A binder at this site on the plasmid recombination protein from Bacillales had to deal with several kinds of chemistry side by side: a strand offering backbone hydrogen bonds, a greasy patch of methionine and valine, and a cluster of histidines flanked by a lysine and an aspartate. The structures and binding effects described here were all predicted by computation rather than measured.

The target sequence was: SRVQKNSVVMYSNIITLSKEEADRMGETRTKHYFKTCKDYFSERFGEANVVSAKVHMDESAPHMHLHFIPVNHQGRLSALTAINRQAIHHIHDELTTHLCQQGFD

The starting design, an 87-residue minibinder, was: QRRYLRVVLFVPLRLHDGEIITLRVGTIFDANDIEESVEEHAEALVKVAKRLGADVDIEKLKRELRKAYKKAVKDPERTTYKLNLLN

Backbone model:
């Protein structure tokens, strides 16, 4: 009864590597790359707000389906939770920086 | 080969207390493998619905997602779809 209409936003995202990059890095480092990406989203938006992260390591270029709720809160999902538009705007640059700090290019 | 399309979904849910809310969901899917995206997106949405106090028929959700994504592949200029989950 306290839930506001149209109040919850979730983003479905895909994080990819080219097949050439994945082959150069090897399987172990490729999995670490995707985990590093997931860790950024967990820290930025809260671990509970990374709804799922599933890596597909098939014959084509590997990718990760990542679903997250782009809000700043204490791990609680609520219809009253505000969208963190500033965080969404800066995701690309912040993720790039995070990856570089972890040894990826 | 992958071809990614972006759409916004309006996902109506009936909460356990009877109230209806509508989620605004931004998705990206592979036009050349719609089924993988449908499975992944349905699983994620069921988790969100459960946290909000709603039950969702996952098979109906998959059908609605598939319908929306097939339409999006045929009409790239239409980027917003409302899922028909409550009828």
């Amino acid at each position: 009864s306290r839930v506001q209409k149209n109040s919850v936003v979730m983003y479905s995202n895909i994080i990819t590597l080219s097949k050439e990059e994945a082959d150069r890095m090897g399987e172990t480092r490729t999995k670490h790359y995707f985990k590093t990406c997931k860790d950024y989203f967990s820290e930025r938006f809260g671990e509970a707000n990374v709804v799922s992260a599933k890596v597909h390591m098939d014959e084509s270029a590997p990718h990760m389906h990542l679903h997250f709720i782009p809000v700043n809160h204490q791990g609680r999902l609520s219809a009253l939770t505000a969208i963190n538009r500033q965080a969404i705007h800066h995701i690309h640059d912040e993720l790039t920086t995070h990856l570089c700090q972890q040894g990826f290019d | 080969q992958r071809r990614y399309l972006r759409v916004v979904l309006f996902v109506p849910l009936r909460l356990h207390d009877g109230e209806i809310i509508t989620l605004r969901v931004g998705t990206i899917f592979d036009a050349n493998d719609i089924e993988e995206s449908v499975e992944e997106h349905a699983e994620a949405l069921v988790k969100v619905a459960k946290r909000l106090g709603a039950d969702v028929d996952i098979e109906k959700l998959k059908r609605e997602l598939r319908k929306a994504y097939k339409k999006a592949v045929k009409d790239p200029e239409r980027t917003t779809y409302k899922l028909n989950l409550l009828n």

In the starting model, the binder's second strand paired through Gly26 with the backbone of target Met10 and Ser12. Its first helix lay across the target's strands, with Glu36, Glu40 and His41 facing the histidines, and Ala44, Leu45 and Val48 covering target Met10. From a loop, binder Arg2 formed a salt bridge with target Asp58. Each mutant was made from, and compared with, the best design so far, called the template.

Gly26Met with Glu40Leu: predicted binding held steady versus the template. On the binder's second strand, methionine kept the backbone pairing and added packing against target Val8 and Tyr11. On the first helix, leucine still lay against target Lys54 and His65, but could not reproduce glutamate's salt bridge to Lys54 or hydrogen bond to His56. Binder Glu36 also lost its bond to target His63. Gains and losses may have cancelled, and neither edit was kept.

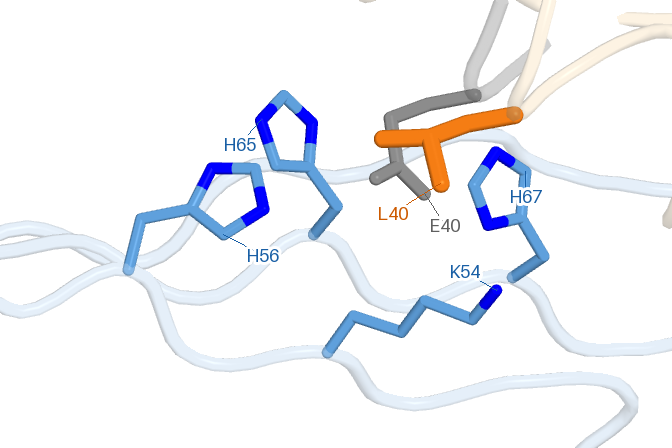
Glu40Leu is shown with the old side chain in gray, the new one in orange, and target Lys54, His56, His65 and His67 in blue. Each close-up shows one of several predicted models, with close polar atoms joined by dashes; the description keeps to bonds found in a majority of the models.

Set against the template, Glu40Arg was predicted to underperform. The arginine could not be placed reliably, so any explanation is an inference, but a long, positive side chain would be a poor neighbour for target Lys54, which the glutamate had paired with.

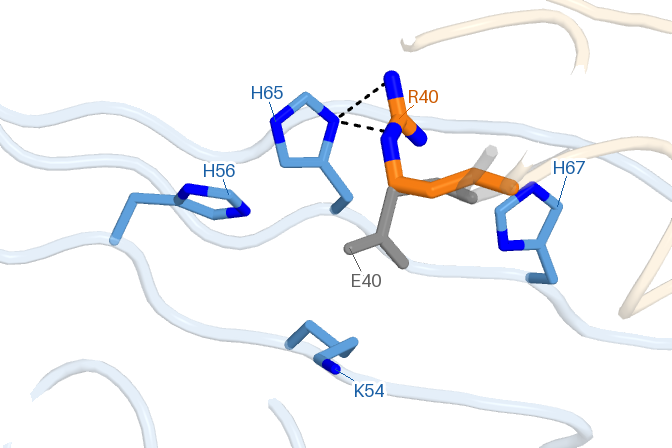
Glu40Arg is shown beside target Lys54, His56, His65 and His67.

Adding Glu19Arg was expected to make binding no different. This second-strand glutamate only grazed target Ser1 and Arg2, and the new arginine found no lasting partner. The charge reversal was apparently too peripheral to matter, and the template stayed as it was.

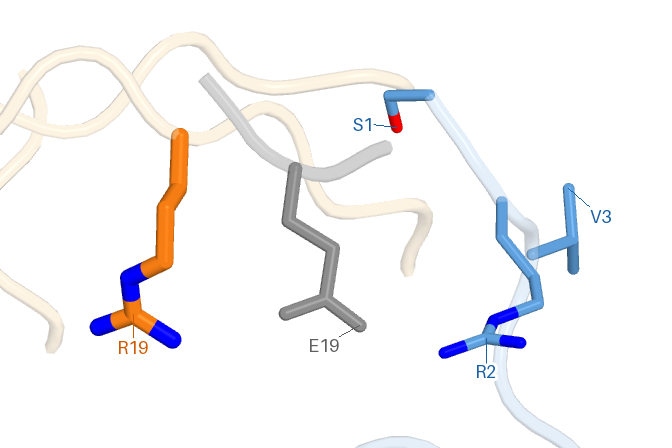
Glu19Arg is shown with target Ser1, Arg2 and Val3.

The takeaway for Glu40Gln was that computed binding held steady. The neutral amide rested on target His65 and gave up the interactions with Lys54 and His56. The salt bridge from this position therefore looked dispensable, perhaps because binder Glu43 also paired with that lysine. Glutamate remained in the template.

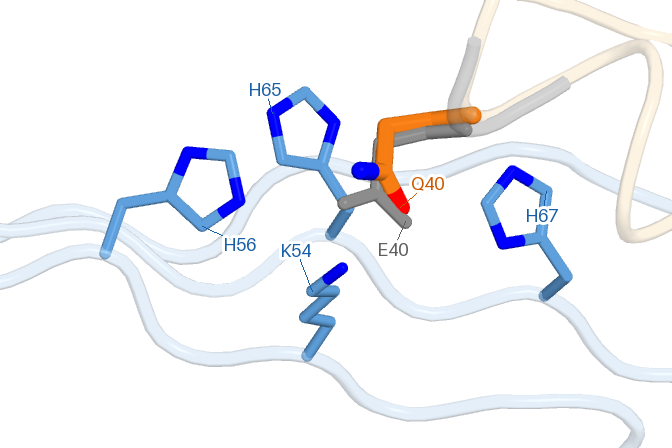
Glu40Gln is shown among target Lys54, His56, His65 and His67.

The binder carrying Arg24Ala matched the template in modelled binding. Arginine, on the second strand, had only brushed target Val8, Val9 and Met10, whereas alanine packed against Val8 and made a backbone hydrogen bond with Val9. The long side chain seemed unnecessary, but the new contacts brought no clear gain and the edit was dropped.

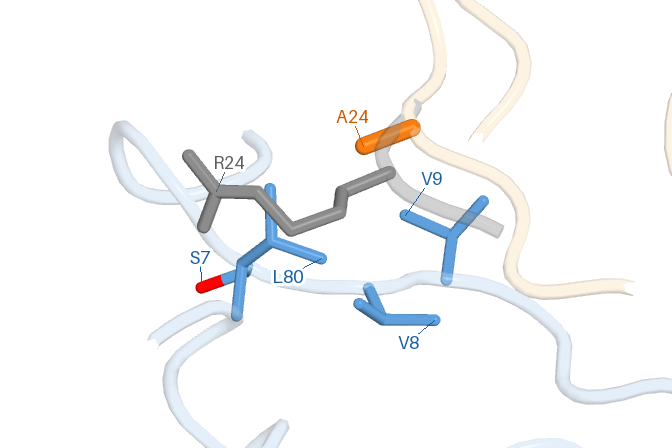
Arg24Ala is shown with target Ser7, Val8, Val9 and Leu80.

Glu19Leu: predicted binding deteriorated versus the template. A glancing contact with target Ser1 and Arg2 became an equally faint one with Val3, which does not explain the loss. Since glutamate and arginine were both tolerated, this position may simply prefer a polar side chain.

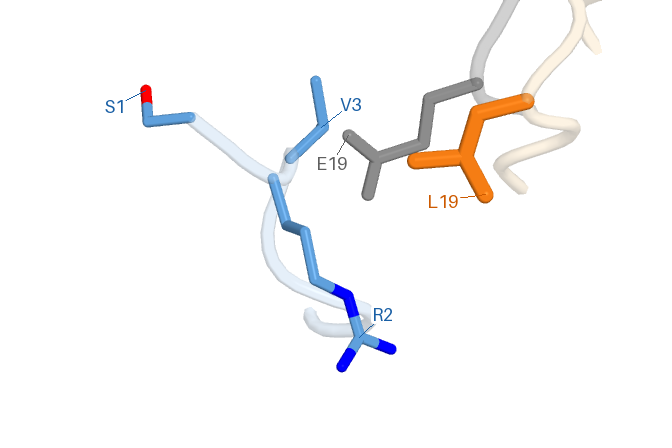
Glu19Leu is shown near target Ser1, Arg2 and Val3.

Set against the template, Arg24Gln with Lys71Glu was predicted to come out ahead. Where arginine had skimmed the target strand, Gln24 formed backbone hydrogen bonds with target Val8 and Met10 and packed against Ile83. Binder position 71, on the second helix, had no stable contact before or after. Longer strand pairing is the likelier explanation, although the edits were never separated. Both went into the new template.

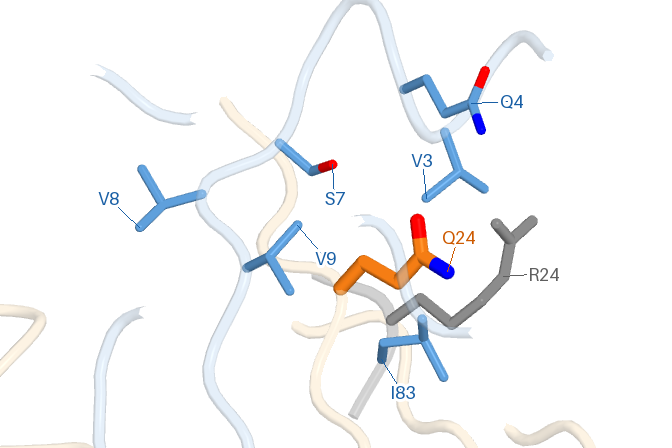
Arg24Gln is shown with target Val3, Gln4, Ser7, Val8, Val9 and Ile83.

Adding Arg6Phe and Thr80Val was expected to leave binding about the same. On the first strand, phenylalanine traded arginine's marginal contact with target Ile88 and His92 for packing against Ile83 and Arg85. Binder position 80, on the third strand, stayed out of the interface. Meanwhile binder His41 lost its hydrogen bond to target Ser12, and binder Ala44 came off target Met10, possibly offsetting the aromatic contact. Neither edit was retained.

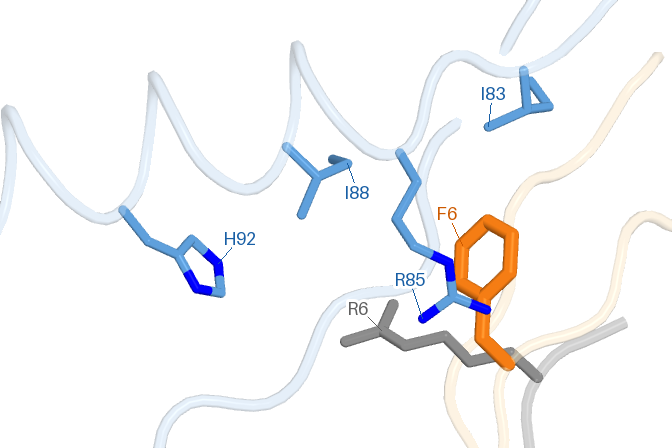
Arg6Phe is shown with target Ile83, Arg85, Ile88 and His92.

For Glu36Lys with Arg51Asn, the upshot was that computed binding deteriorated sharply. Neither new residue on the first helix could be positioned with confidence. Glu36 had hydrogen-bonded to target His56, His63 and His65, while Arg51 had reached target Asn49 and the backbone of Ala48. Lysine cannot accept hydrogen bonds as a carboxylate does, and asparagine lacks arginine's reach, so either or both could have loosened the helix.

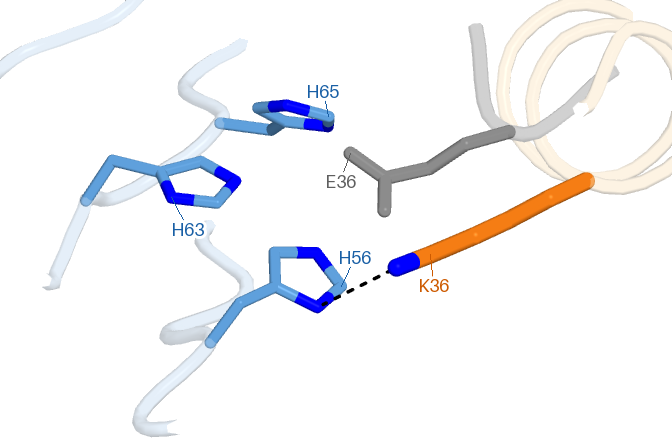
Glu36Lys is shown with target His56, His63 and His65.

The mutant carrying Gly26Pro and Glu40Val outperformed the template in predicted binding. Proline, having no backbone NH, lost the hydrogen bond to target Met10, but kept the one to Ser12 and laid its ring against Tyr11. Valine rested on target His65 without glutamate's polar contacts. Nearby, binder Val48 took over from Ala44 against target Met10, and binder His41 stopped packing against target Ser12 and His67. Proline may have stiffened the strand in a useful shape, though this mutant could not apportion the credit. Both edits were carried forward.

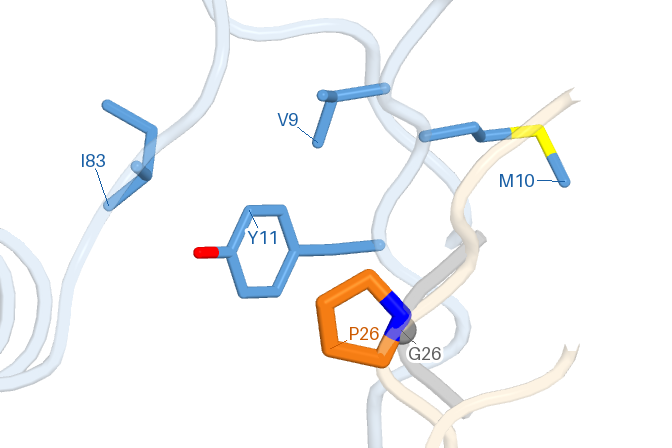
Gly26Pro is shown alongside target Val9, Met10, Tyr11 and Ile83.

Pro26Ile: modelled binding fell far below that of the template. Yet isoleucine kept the contacts with target Tyr11 and Ser12 and restored the backbone bond to Met10. Binder Arg6 even gained a hydrogen bond to target Tyr11, and some helix packing returned. The contacts do not account for the result, which hints that proline's value lay in restraining the backbone.

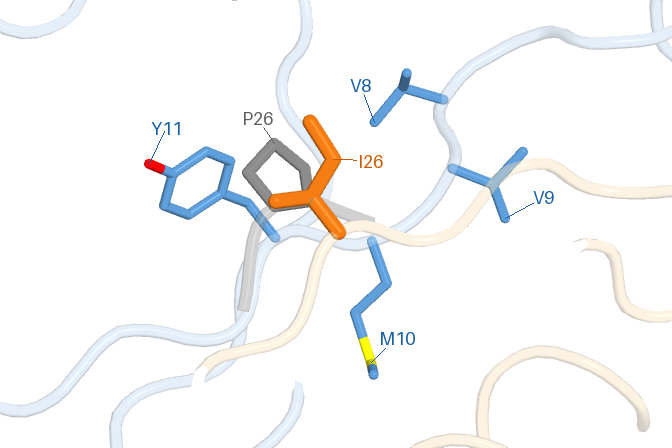
Pro26Ile is shown alongside target Val8, Val9, Met10 and Tyr11.

Set against the template, Ile20Val with Leu52Met was predicted to match it. Position 20, on the second strand, went from no lasting contact to a light touch on target Asn6. On the first helix, methionine covered target Val8 as leucine had. These conservative hydrophobic swaps changed little and were not kept.

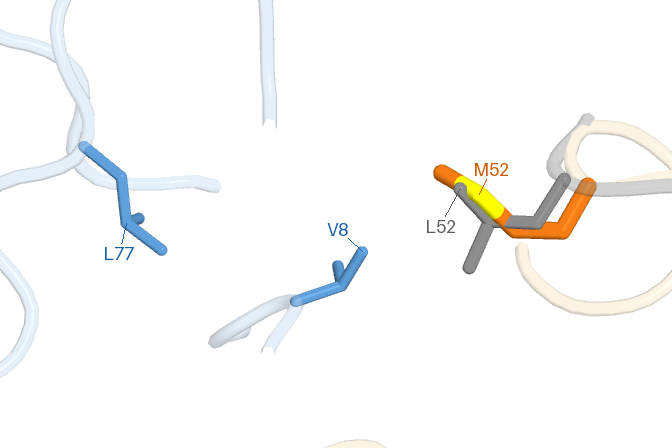
Leu52Met is shown with target Val8 and Leu77.

Adding Arg2Gln and Glu36Lys was expected to make binding weaker. In the binder's loop, glutamine lost arginine's salt bridge to target Asp58 and its packing against His63. Lysine abandoned the hydrogen bonds to the target's histidine cluster and merely grazed His56. Both mutants containing Glu36Lys had now lost ground, which implicates that edit, although it was never tested alone.

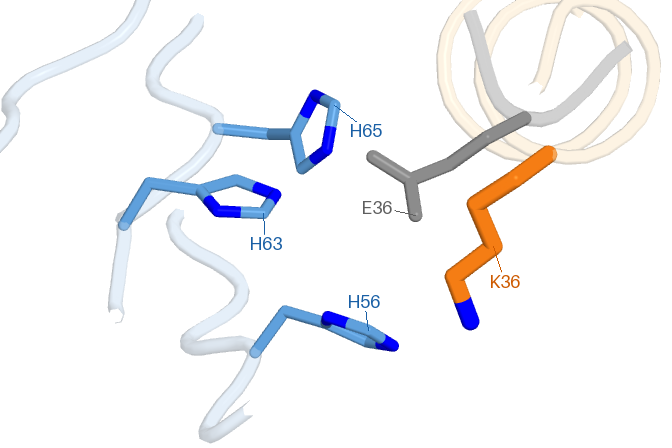
Glu36Lys is shown beside target His56, His63 and His65.

The takeaway for Val40Ala was that predicted binding deteriorated. Alanine still touched target His65, but binder Arg2 lost its salt bridge to target Asp58, and binder Val48 slipped off target Met10. Valine's extra methyl groups may have helped seat the helix, with effects well beyond their immediate neighbours.

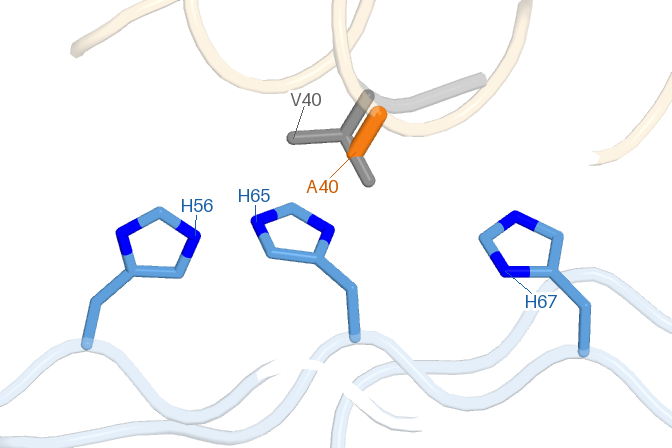
Val40Ala is shown with target His56, His65 and His67.

The binder carrying His41Asn outperformed the template in computed binding. This first-helix position switched its hydrogen bond from target Ser12 to His67. Binder Val40 gained packing against that same histidine and binder Ala44 returned to target Met10, while binder Ile28 and Val48 lost contact with target Ile14 and Met10, respectively. The smaller polar side chain plausibly let the middle of the helix settle more snugly. Asn41 joined the template.

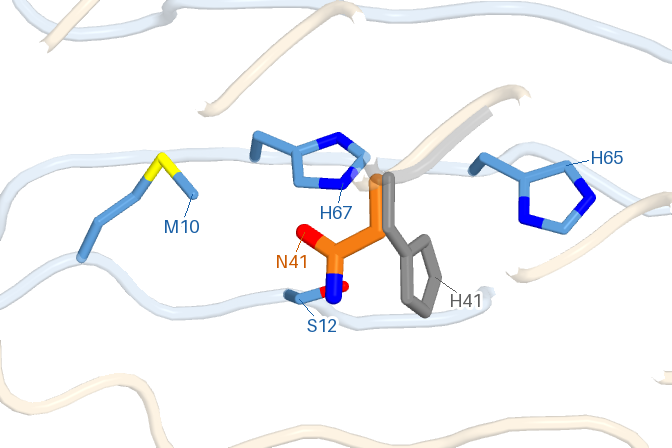
His41Asn is shown among target Met10, Ser12, His65 and His67.

Thr27Tyr: predicted binding deteriorated greatly versus the template. On the second strand, tyrosine kept threonine's contact with target Ser12 and added Met10, but the interface rearranged. Binder Leu23 shifted from target Val8 to Val9, binder Gln24 gained a backbone bond to target Ser7, and binder Arg2 lost its hold on target Asp58 and Ser60. The ring was probably too bulky to fit without displacing the strand.

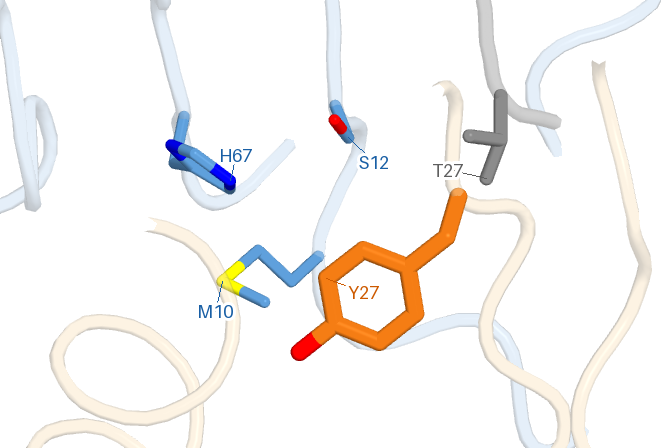
Thr27Tyr is shown with target Met10, Ser12 and His67.

Set against the template, Pro26Leu was predicted to fall short. Like isoleucine, leucine recovered the backbone bond to target Met10 and stayed against Tyr11. It lost proline's contact with target Val9, however, and binder Ala44 left target Met10. Once more, a hydrophobic side chain with a free backbone NH seemed no substitute for the ring.

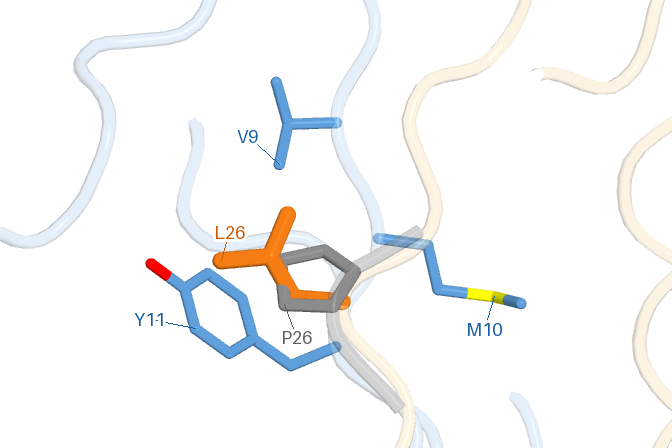
Pro26Leu is shown alongside target Val9, Met10 and Tyr11.

Adding Gln24Pro and Ala44Val was expected to make binding far weaker, and neither new residue had a reliable modelled position. Gln24 had paired with the backbone of target Val8 and Met10, and proline would remove its NH donor. Ala44 had fitted against target Met10 and His67, where a branched valine might crowd the helix away. Either edit could have been responsible.

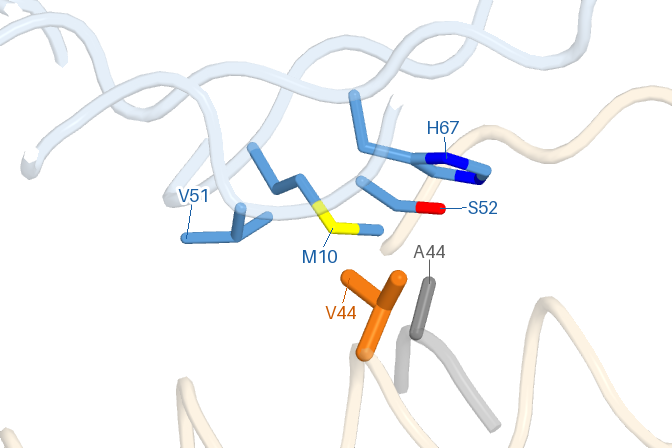
Ala44Val is shown with target Met10, Val51, Ser52 and His67.

The best design overall carried Arg24Gln, Gly26Pro, Glu40Val, His41Asn and Lys71Glu. Its interface was modelled with confidence, and it was predicted to bind far better than the starting design.

Its sequence was: QRRYLRVVLFVPLRLHDGEIITLQVPTIFDANDIEESVEVNAEALVKVAKRLGADVDIEKLKRELRKAYKEAVKDPERTTYKLNLLN

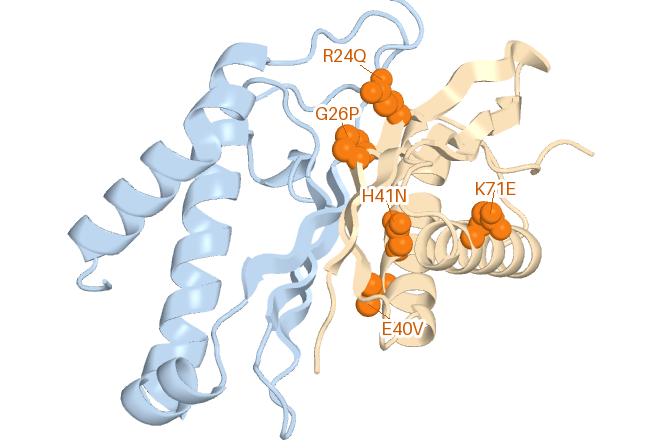
The final complex is shown with the target in pale blue, the binder in pale orange, and side chains that differ from the start as orange spheres.

Taken together, the predictions favored a binder that pairs a strand with target Val8 through Ser12. That strand did best with glutamine at 24, its backbone free to hydrogen-bond, proline at 26 against target Val9 and Tyr11, and a compact threonine at 27. On the helix, they favored a carboxylate at 36 for the target's histidines, valine at 40 against target His65 and His67, and a small amide at 41 bonding to His67. Binder Ala44, Leu45, Val48 and Leu52 covered the hydrophobic patch, while binder Arg2, Glu43 and Arg51 supplied polar contacts around it, although none of these was tested alone.

The predictions disfavored arginine or alanine at binder position 40, leucine at 19, a bulky ring at 27, and isoleucine or leucine in place of Pro26. Less certainly, since they came in paired edits, lysine at 36, proline at 24, valine at 44 and the loss of Arg2 or Arg51 also looked worth avoiding. Extra contacts alone were a poor guide, and the modelled site seemed to prefer side chains that let the strand and helix seat together.